User: How does a nanobody grip a surface where greasy side chains lie right beside charged ones? The target is LSm6, a U6 snRNA-associated Sm-like protein, from Euacanthomorphacea.

Target sequence: MSLRKQTPSDFLKQIIGRPVVVKLNSGVDYRGVLACLDGYMNIAIEQTEEYVNGQLKNKYGDAFLRGNNVLYISTQKRKV

Starting nanobody: QVQLVESGGGLVQPGGRLRLSCAASGFTFSANYMQWYRQSPGTERELVAAINKSGSVTDYGDSVKGRFTISRDNAKTTVYLEMNSLKPEDTATYYCSANIRATQYWGRGTQVTVSS

Here is the predicted structure of the unmutated complex.
């Protein structure tokens, strides 16, 4: 029987070191370079920028985000 | 080979203090985030504390914030967890961890028991 699903941990491992957007349940976006801590979406982000309604509000260096506050994580999309 | 060796656990009364150490080797310590996790029988491991590469940024689980302090000494390749105001619910095996190149490594753990 194959392992039939990809967990959030598996996804995070594939994109560690990539630029990402982290959407919080509050609606705030954090953009930066992903440094995953564990498979429960407790994560670290480097060179972090906070966006609210598409507008840059703050810049941080390293930031920790708790998985309970994260709605989703996506890679930053490239334009082709 | 990556090695993480925890020490400093033991039996302590409620309200007591302990300081855990995790000696690290086999990787570039100063280039990696470090974490402490804990696990009680019948539960999943939970993040207790995390610290960035330089030690300038830290994070804590809600149940330990204000009581526990994570720190690191990059020259000694060691991460610490100072635990104050210990409670029976802090009883667990405590694990040092590092996430290196998308692989999470674990120490063998050290037991902390808080009981009168």
């Amino acid at each position: 029987m194959s392992l039939r699903k990809q967990t959030p941990s598996d996804f995070l491992k594939q994109i560690i070191g990539r630029p990402v957007v982290v959407k919080l349940n509050s609606g705030v976006d954090y953009r930066g370079v992903l440094a995953c801590l564990d498979g429960y979406m407790n994560i670290a982000i480097e060179q972090t920028e906070e966006y609210v309604n598409g507008q840059l509000k703050n810049k941080y260096g390293d930031a920790f985000l708790r998985g309970n506050n994260v709605l989703y994580i996506s890679t930053q999309k490239r334009k082709v | 080979q990556v090695q993480l060796v925890e020490s400093g656990g033991g039996l302590v009364q409620p309200g007591g203090r302990l300081r855990l150490s995790c000696a690290a080797s086999g990787f570039t310590f100063s280039a990696n985030y470090m974490q402490w996790y804990r696990q009680s029988p019948g539960t999943e491991r939970e993040l207790v504390a995390a610290i960035n590469k330089s030690g300038s940024v830290t994070d804590y689980g809600d149940s330990v914030k204000g009581r526990f302090t994570i720190s690191r000494d990059n020259a000694k390749t060691t991460v610490y967890l100072e635990m104050n105001s210990l409670k029976p619910e802090d009883t667990a095996t405590y694990y040092c961890s590092a996430n290196i190149r998308a692989t999470q490594y674990w120490g063998r753990g050290t037991q902390v028991t808080v009981s009168s």

Model: It has to cover nonpolar patches without stranding charges away from water. Here those include the target's Ala35, Ala44 and Phe64, alongside its Glu46 and Asp62. All structures and binding effects here are computed, not measured. Numbering is sequential along each chain, without an antibody scheme, and substitutions are always in the binder.

User: What affinity change is expected from Tyr33 to Gly with Asn99 to Ser?

Model: A large decrease, with no reliable pose. Tyr33 in CDR1 covers target Ala35, Ala44 and Phe64 and hydrogen-bonds to Glu46 and Asp62, while Asn99 in CDR3 only grazes the target. Losing the ring is the likelier cause, though neither change is isolated.

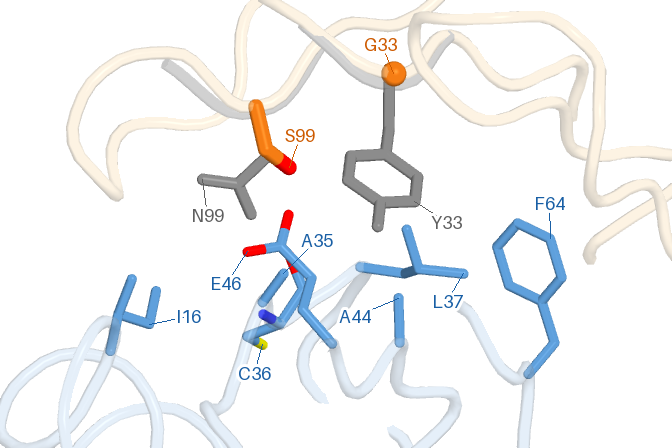
Tyr33 to Gly and Asn99 to Ser overlaid near target Cys36 and Phe64, with old side chains gray, new ones orange and target residues blue. In every panel, a dashed line is a polar contact in that particular model; some don't hold up in repeat predictions, and the text doesn't count them.

User: Does Ile51 to Tyr with Thr58 to Ser compromise binding?

Model: Yes, severely, in the prediction, and no dependable pose emerges. Both original CDR2 residues merely brush target Phe64, so contacts don't explain this.

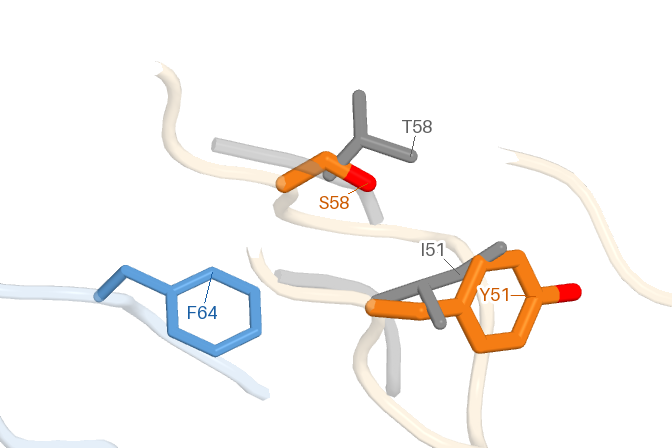
Ile51 to Tyr and Thr58 to Ser overlaid near target Phe64.

User: How does a variant with Gln35 to Asp, Ala50 to Ile, Asn99 to Asp and Ala102 to Thr compare with the best design so far?

Model: It is predicted to fall far short, with its placement uncertain. Ala50 rests against target Phe64 and Ala102 against Lys13. Branched replacements might crowd them, and the new carboxylates might repel target Asp38.

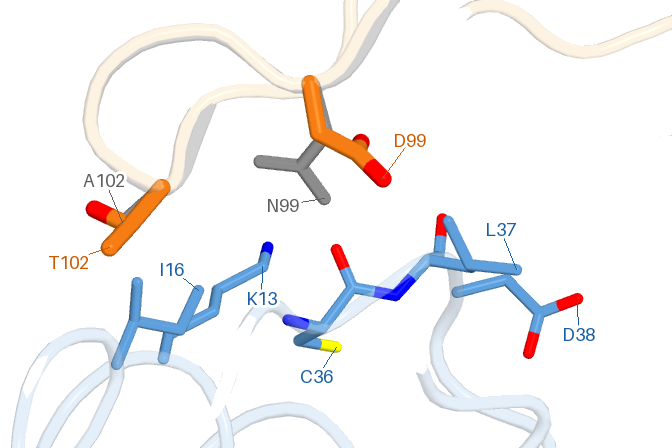
Asn99 to Asp and Ala102 to Thr overlaid near target Lys13 and Asp38.

User: Rate Lys53 to Arg, Thr58 to Arg, Asn99 to Asp and Ala102 to Leu together: helps, hurts or neutral?

Model: Hurts badly, by prediction, leaving no trustworthy pose. Lys53 forms a salt bridge with target Glu46, which arginine could in principle keep. Asp99 is again a suspect, but never appears alone.

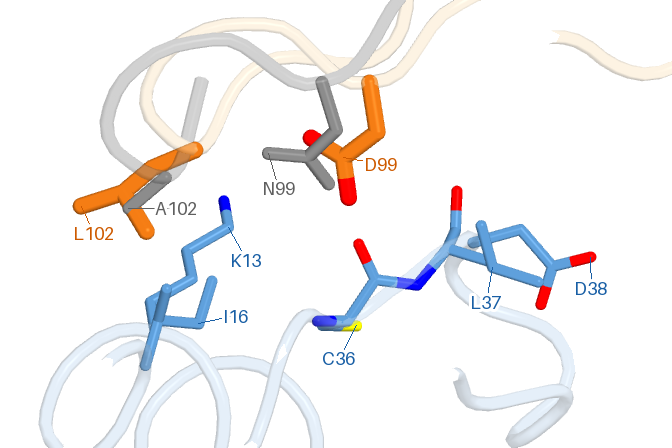
Asn99 to Asp and Ala102 to Leu near target Lys13 and Asp38.

User: What is expected from Tyr33 to Lys, Ile51 to Val, Asn52 to Lys and Thr58 to Phe?

Model: A large drop in predicted affinity, and no settled pose. Lysines might seem to suit the nearby acids, but they remove Tyr33's flat packing surface and replace Asn52, which hydrogen-bonds to target Asp62.

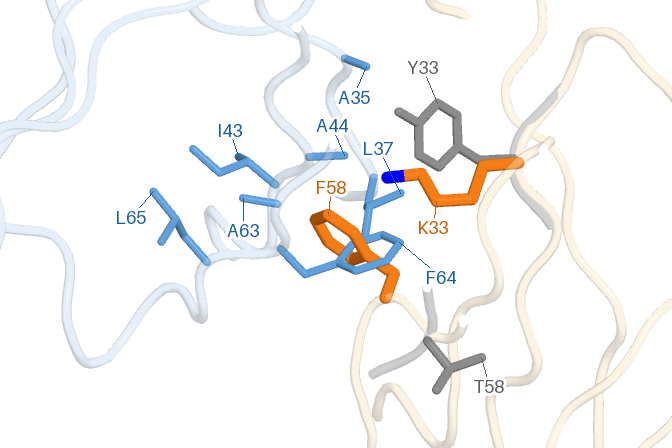
Tyr33 to Lys and Thr58 to Phe overlaid near target Ala35, Ala44 and Phe64.

User: Does Tyr33 to Arg with Ile51 to Trp weaken binding?

Model: Yes, greatly, according to the model, which cannot place it reliably. Arginine probably covers the target's alanines and Phe64 poorly, though bulky Trp51 could also distort CDR2.

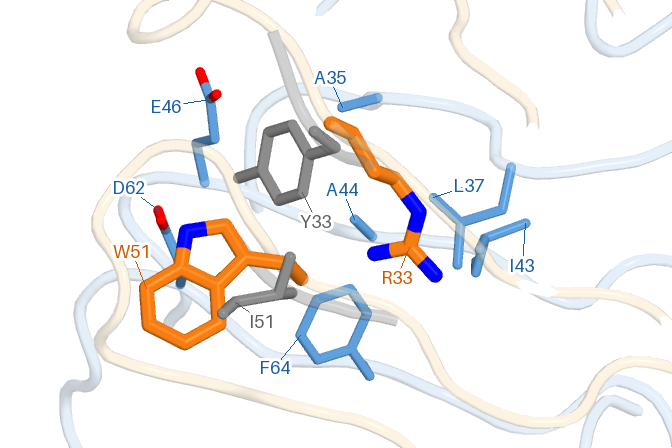
Tyr33 to Arg and Ile51 to Trp overlaid near target Glu46, Asp62 and Phe64.

User: How does Val57 to Thr with Asn99 to Thr compare?

Model: Its predicted affinity closely matches the best design so far. Thr57, shaped like valine, keeps the packing on target Asp62 and Phe64. Thr99 adds a hydrogen bond to the backbone of target Leu37, without net benefit. The starting design stays.

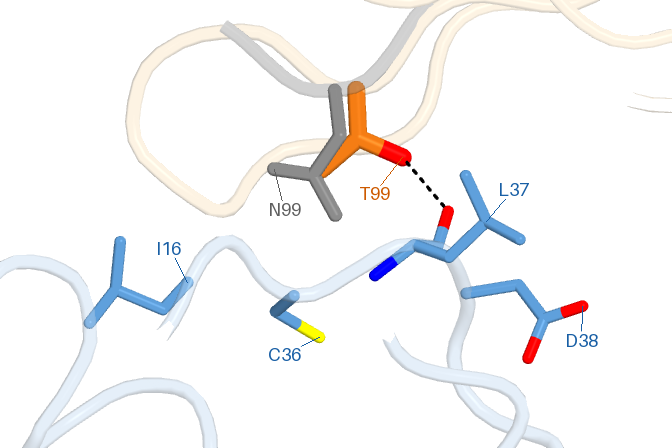
Asn99 to Thr beside target Cys36, Leu37 and Asp38.

User: How would you rate Asn32 to Ser, Tyr33 to Phe, Gln35 to Phe and Ala102 to Tyr?

Model: The set helps predicted binding, and all four carry forward. Phe33 gives up its hydrogen bonds but still packs against the same five target residues. Phe35 reaches target Cys36, where glutamine had no lasting contact. Tyr102 trades target Lys13 for Ile16, Gly17 and Ala35, while Ser32 makes no stable contact. Broader nonpolar coverage plausibly explains the gain, though no single change can claim it.

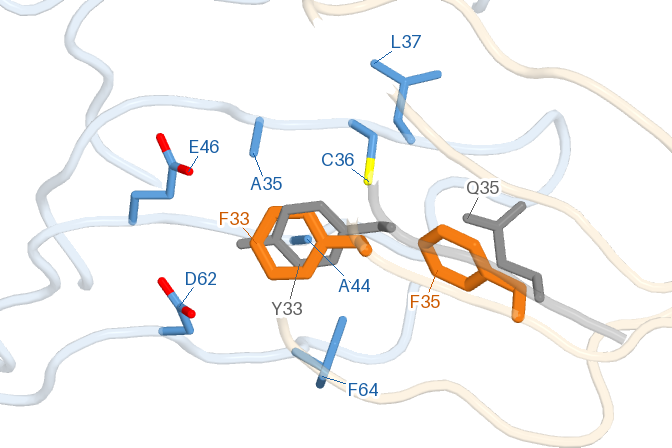
Tyr33 to Phe and Gln35 to Phe against target Ala35, Cys36 and Phe64.

User: What affinity change is expected from Asp59 to Thr with Asn99 to Phe?

Model: An increase, making this the best design so far. Asn99 now touches only target Cys36, whereas Phe99 spans Cys36, Leu37 and Asp38. Position 59 meets target Phe64 either way, so the new ring is the likelier contributor.

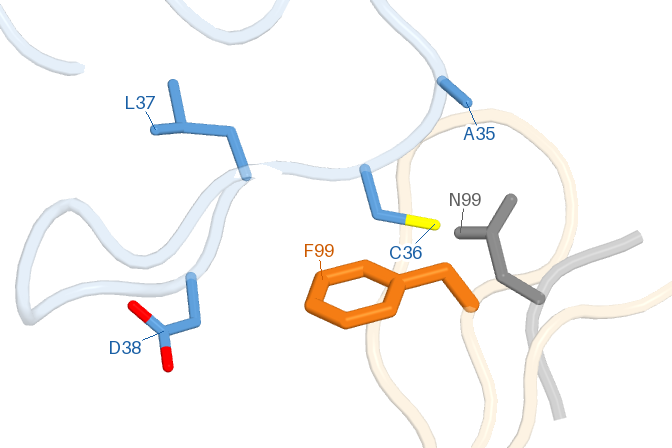
Asn99 to Phe beside target Cys36, Leu37 and Asp38.

User: Do Phe33 to Leu, Ile51 to Val, Asn52 to Arg and Phe99 to Leu compromise binding?

Model: Yes, heavily, in the prediction, and the pose becomes uncertain. Two rings lying across the target's strands shrink, and Asn52, the partner of target Asp62, becomes much longer. Any of these could matter.

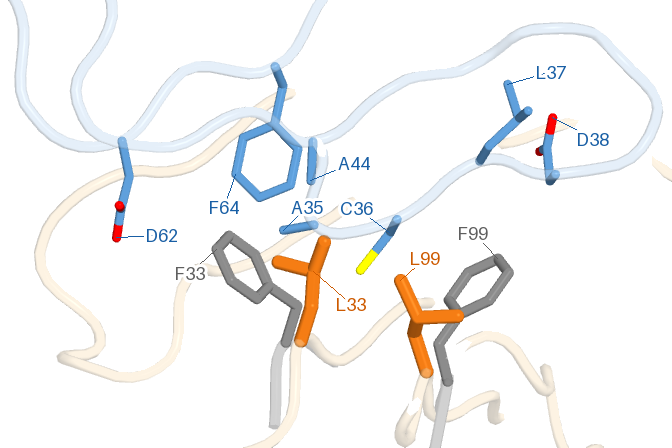
Phe33 to Leu and Phe99 to Leu overlaid near target Cys36, Leu37 and Phe64.

User: How does Asn52 to Lys, Lys53 to Ala, Arg101 to Lys and Tyr102 to Leu compare with the best design so far?

Model: It is modelled as far weaker, with no convincing pose. Ala53 cannot form the salt bridge to target Glu46. Asn52's hydrogen bond and Tyr102's packing on target Ile16 are also at risk.

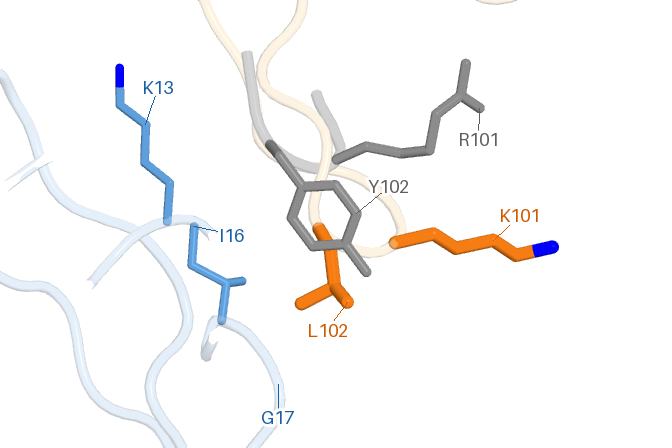
Tyr102 to Leu and Arg101 to Lys near target Lys13 and Ile16.

User: Rate Val57 to Ile with Thr58 to Gly.

Model: It sharply hurts predicted binding. Ile57 keeps target Phe64 but loses Asp62, and both Gly58 and binder Phe35 lose touch with Phe64. Glycine may loosen the strand, or isoleucine may fit poorly.

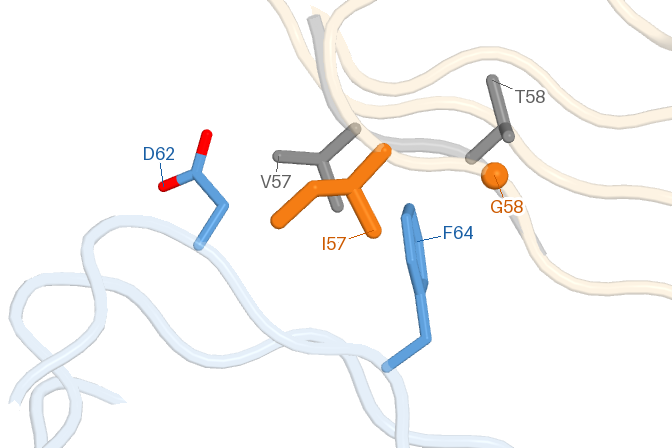
Val57 to Ile and Thr58 to Gly near target Asp62 and Phe64.

User: What affinity change is expected from Thr59 to Asp with Thr103 to Leu?

Model: An increase, and both are kept. Restored Asp59 packs on target Phe64 as threonine did, and position 103 has no lasting contact before or after, so contacts don't explain the gain. Attraction between Asp59 and nearby target Arg66 is only a possibility.

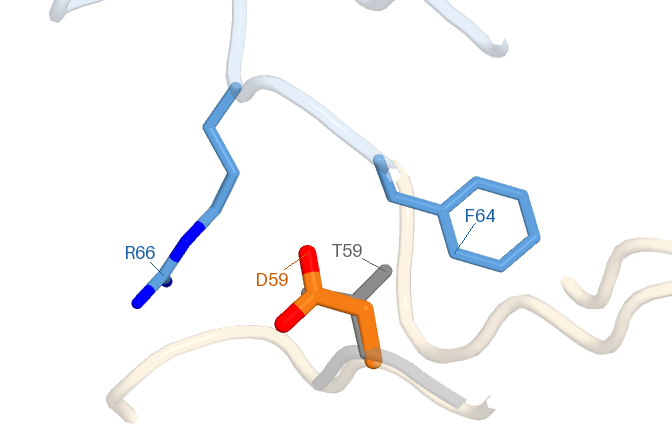
Thr59 to Asp near target Phe64 and Arg66.

User: Does Phe33 to Tyr with Tyr102 to Phe compromise binding?

Model: Yes, the predicted loss is large. Tyr33 regains a hydrogen bond to target Glu46 but leaves Asp62. Tyr102 now lies on target Leu12 and Lys13, whereas Phe102 shifts to Lys13 and Ile16. One hydroxyl is added and another removed, and either could be responsible.

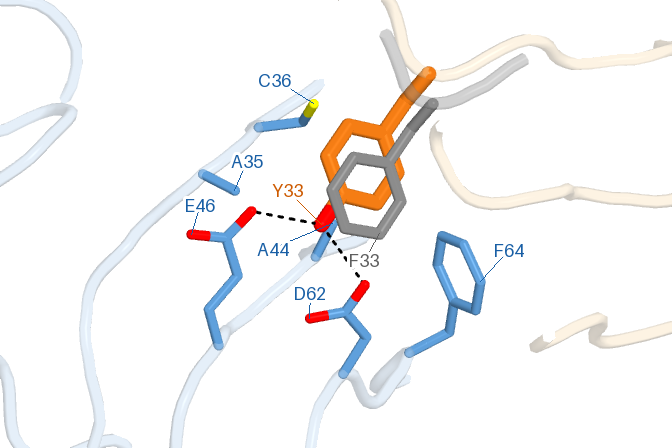
Phe33 to Tyr among target Ala35, Glu46, Asp62 and Phe64.

User: How does Phe99 to Leu with Tyr102 to Ser compare?

Model: It falls far short in predicted affinity. Leu99 reaches the same three target residues, but Ser102 loses Leu12. Binder Phe33 slips off target Glu46 and Asp62, and Phe35 off Cys36. New contacts from binder Tyr37 and Gln104 don't compensate. The smaller side chains may let the binder shift.

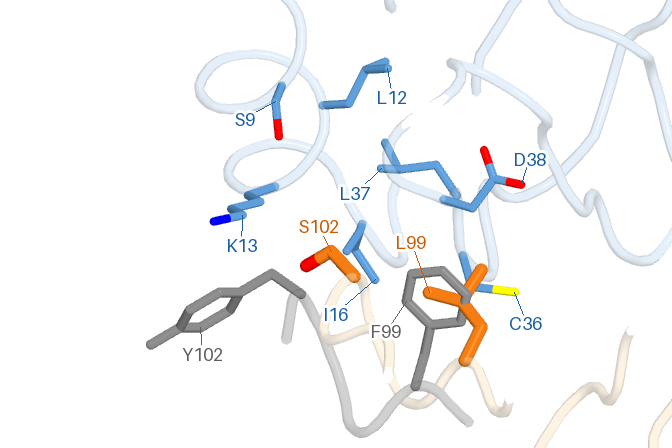
Phe99 to Leu and Tyr102 to Ser near target Leu12, Lys13 and Cys36.

User: Helps, hurts or neutral: Ile51 to Asp, Phe99 to Leu, Arg101 to Val and Tyr102 to Arg?

Model: Hurts greatly, as computed, with no credible pose. Both CDR3 rings that pack on the target disappear, Arg102 may repel target Lys13, and Asp51 puts a charge in a normally buried position.

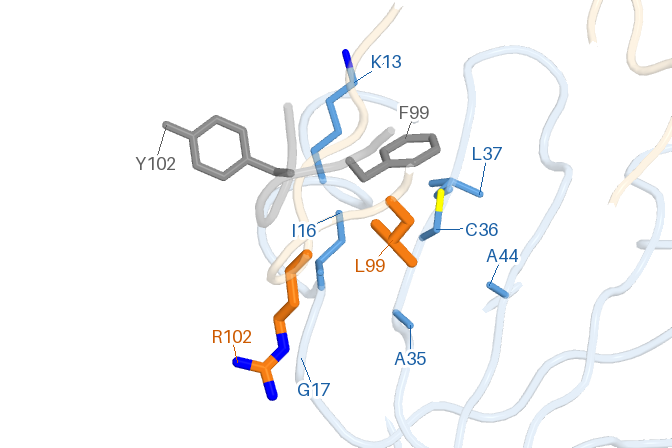
Phe99 to Leu and Tyr102 to Arg near target Lys13, Ile16 and Cys36.

User: Which design is best overall, and what does this target want?

Model: The best carries Ser32, Phe33, Phe35, Phe99, Tyr102 and Leu103. It is predicted to bind far better than the start, with a confidently modelled interface.

Final sequence: QVQLVESGGGLVQPGGRLRLSCAASGFTFSASFMFWYRQSPGTERELVAAINKSGSVTDYGDSVKGRFTISRDNAKTTVYLEMNSLKPEDTATYYCSAFIRYLQYWGRGTQVTVSS

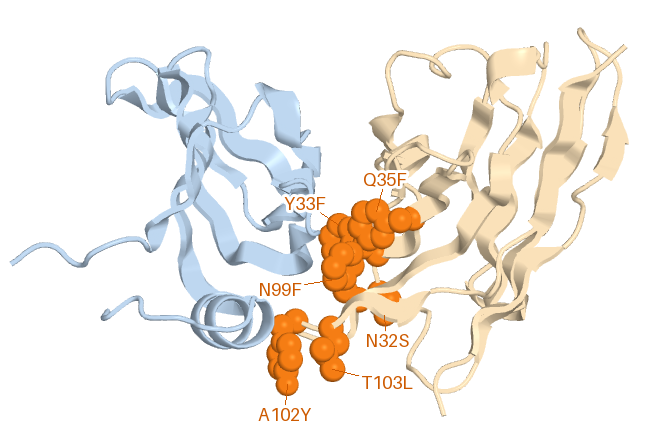
The final complex, with the target pale blue, the binder pale orange and side chains that differ from the start as orange spheres.

The predictions favor aromatic coverage: binder Phe33, Phe35 and Phe99 over the target strands around Cys36 and Phe64, and Tyr102 against helical Leu12 and Lys13. Compact Ala50 and Val57 also sit against target Phe64, as does Asp59.

The favored design keeps its polar pairings: binder Asn52 with target Asp62, Lys53 with Glu46, and Tyr37 with Asp38. Target Arg66 meets the backbone of binder Tyr60 and forms a salt bridge with the binder's own Asp62.

The predictions disfavor variants that remove the ring at 33, shrink Phe99, replace Tyr102, put long positive side chains at 52, or alter Ile51 or Thr58. Because substitutions always come in groups, these warnings apply to combinations more firmly than to any single residue.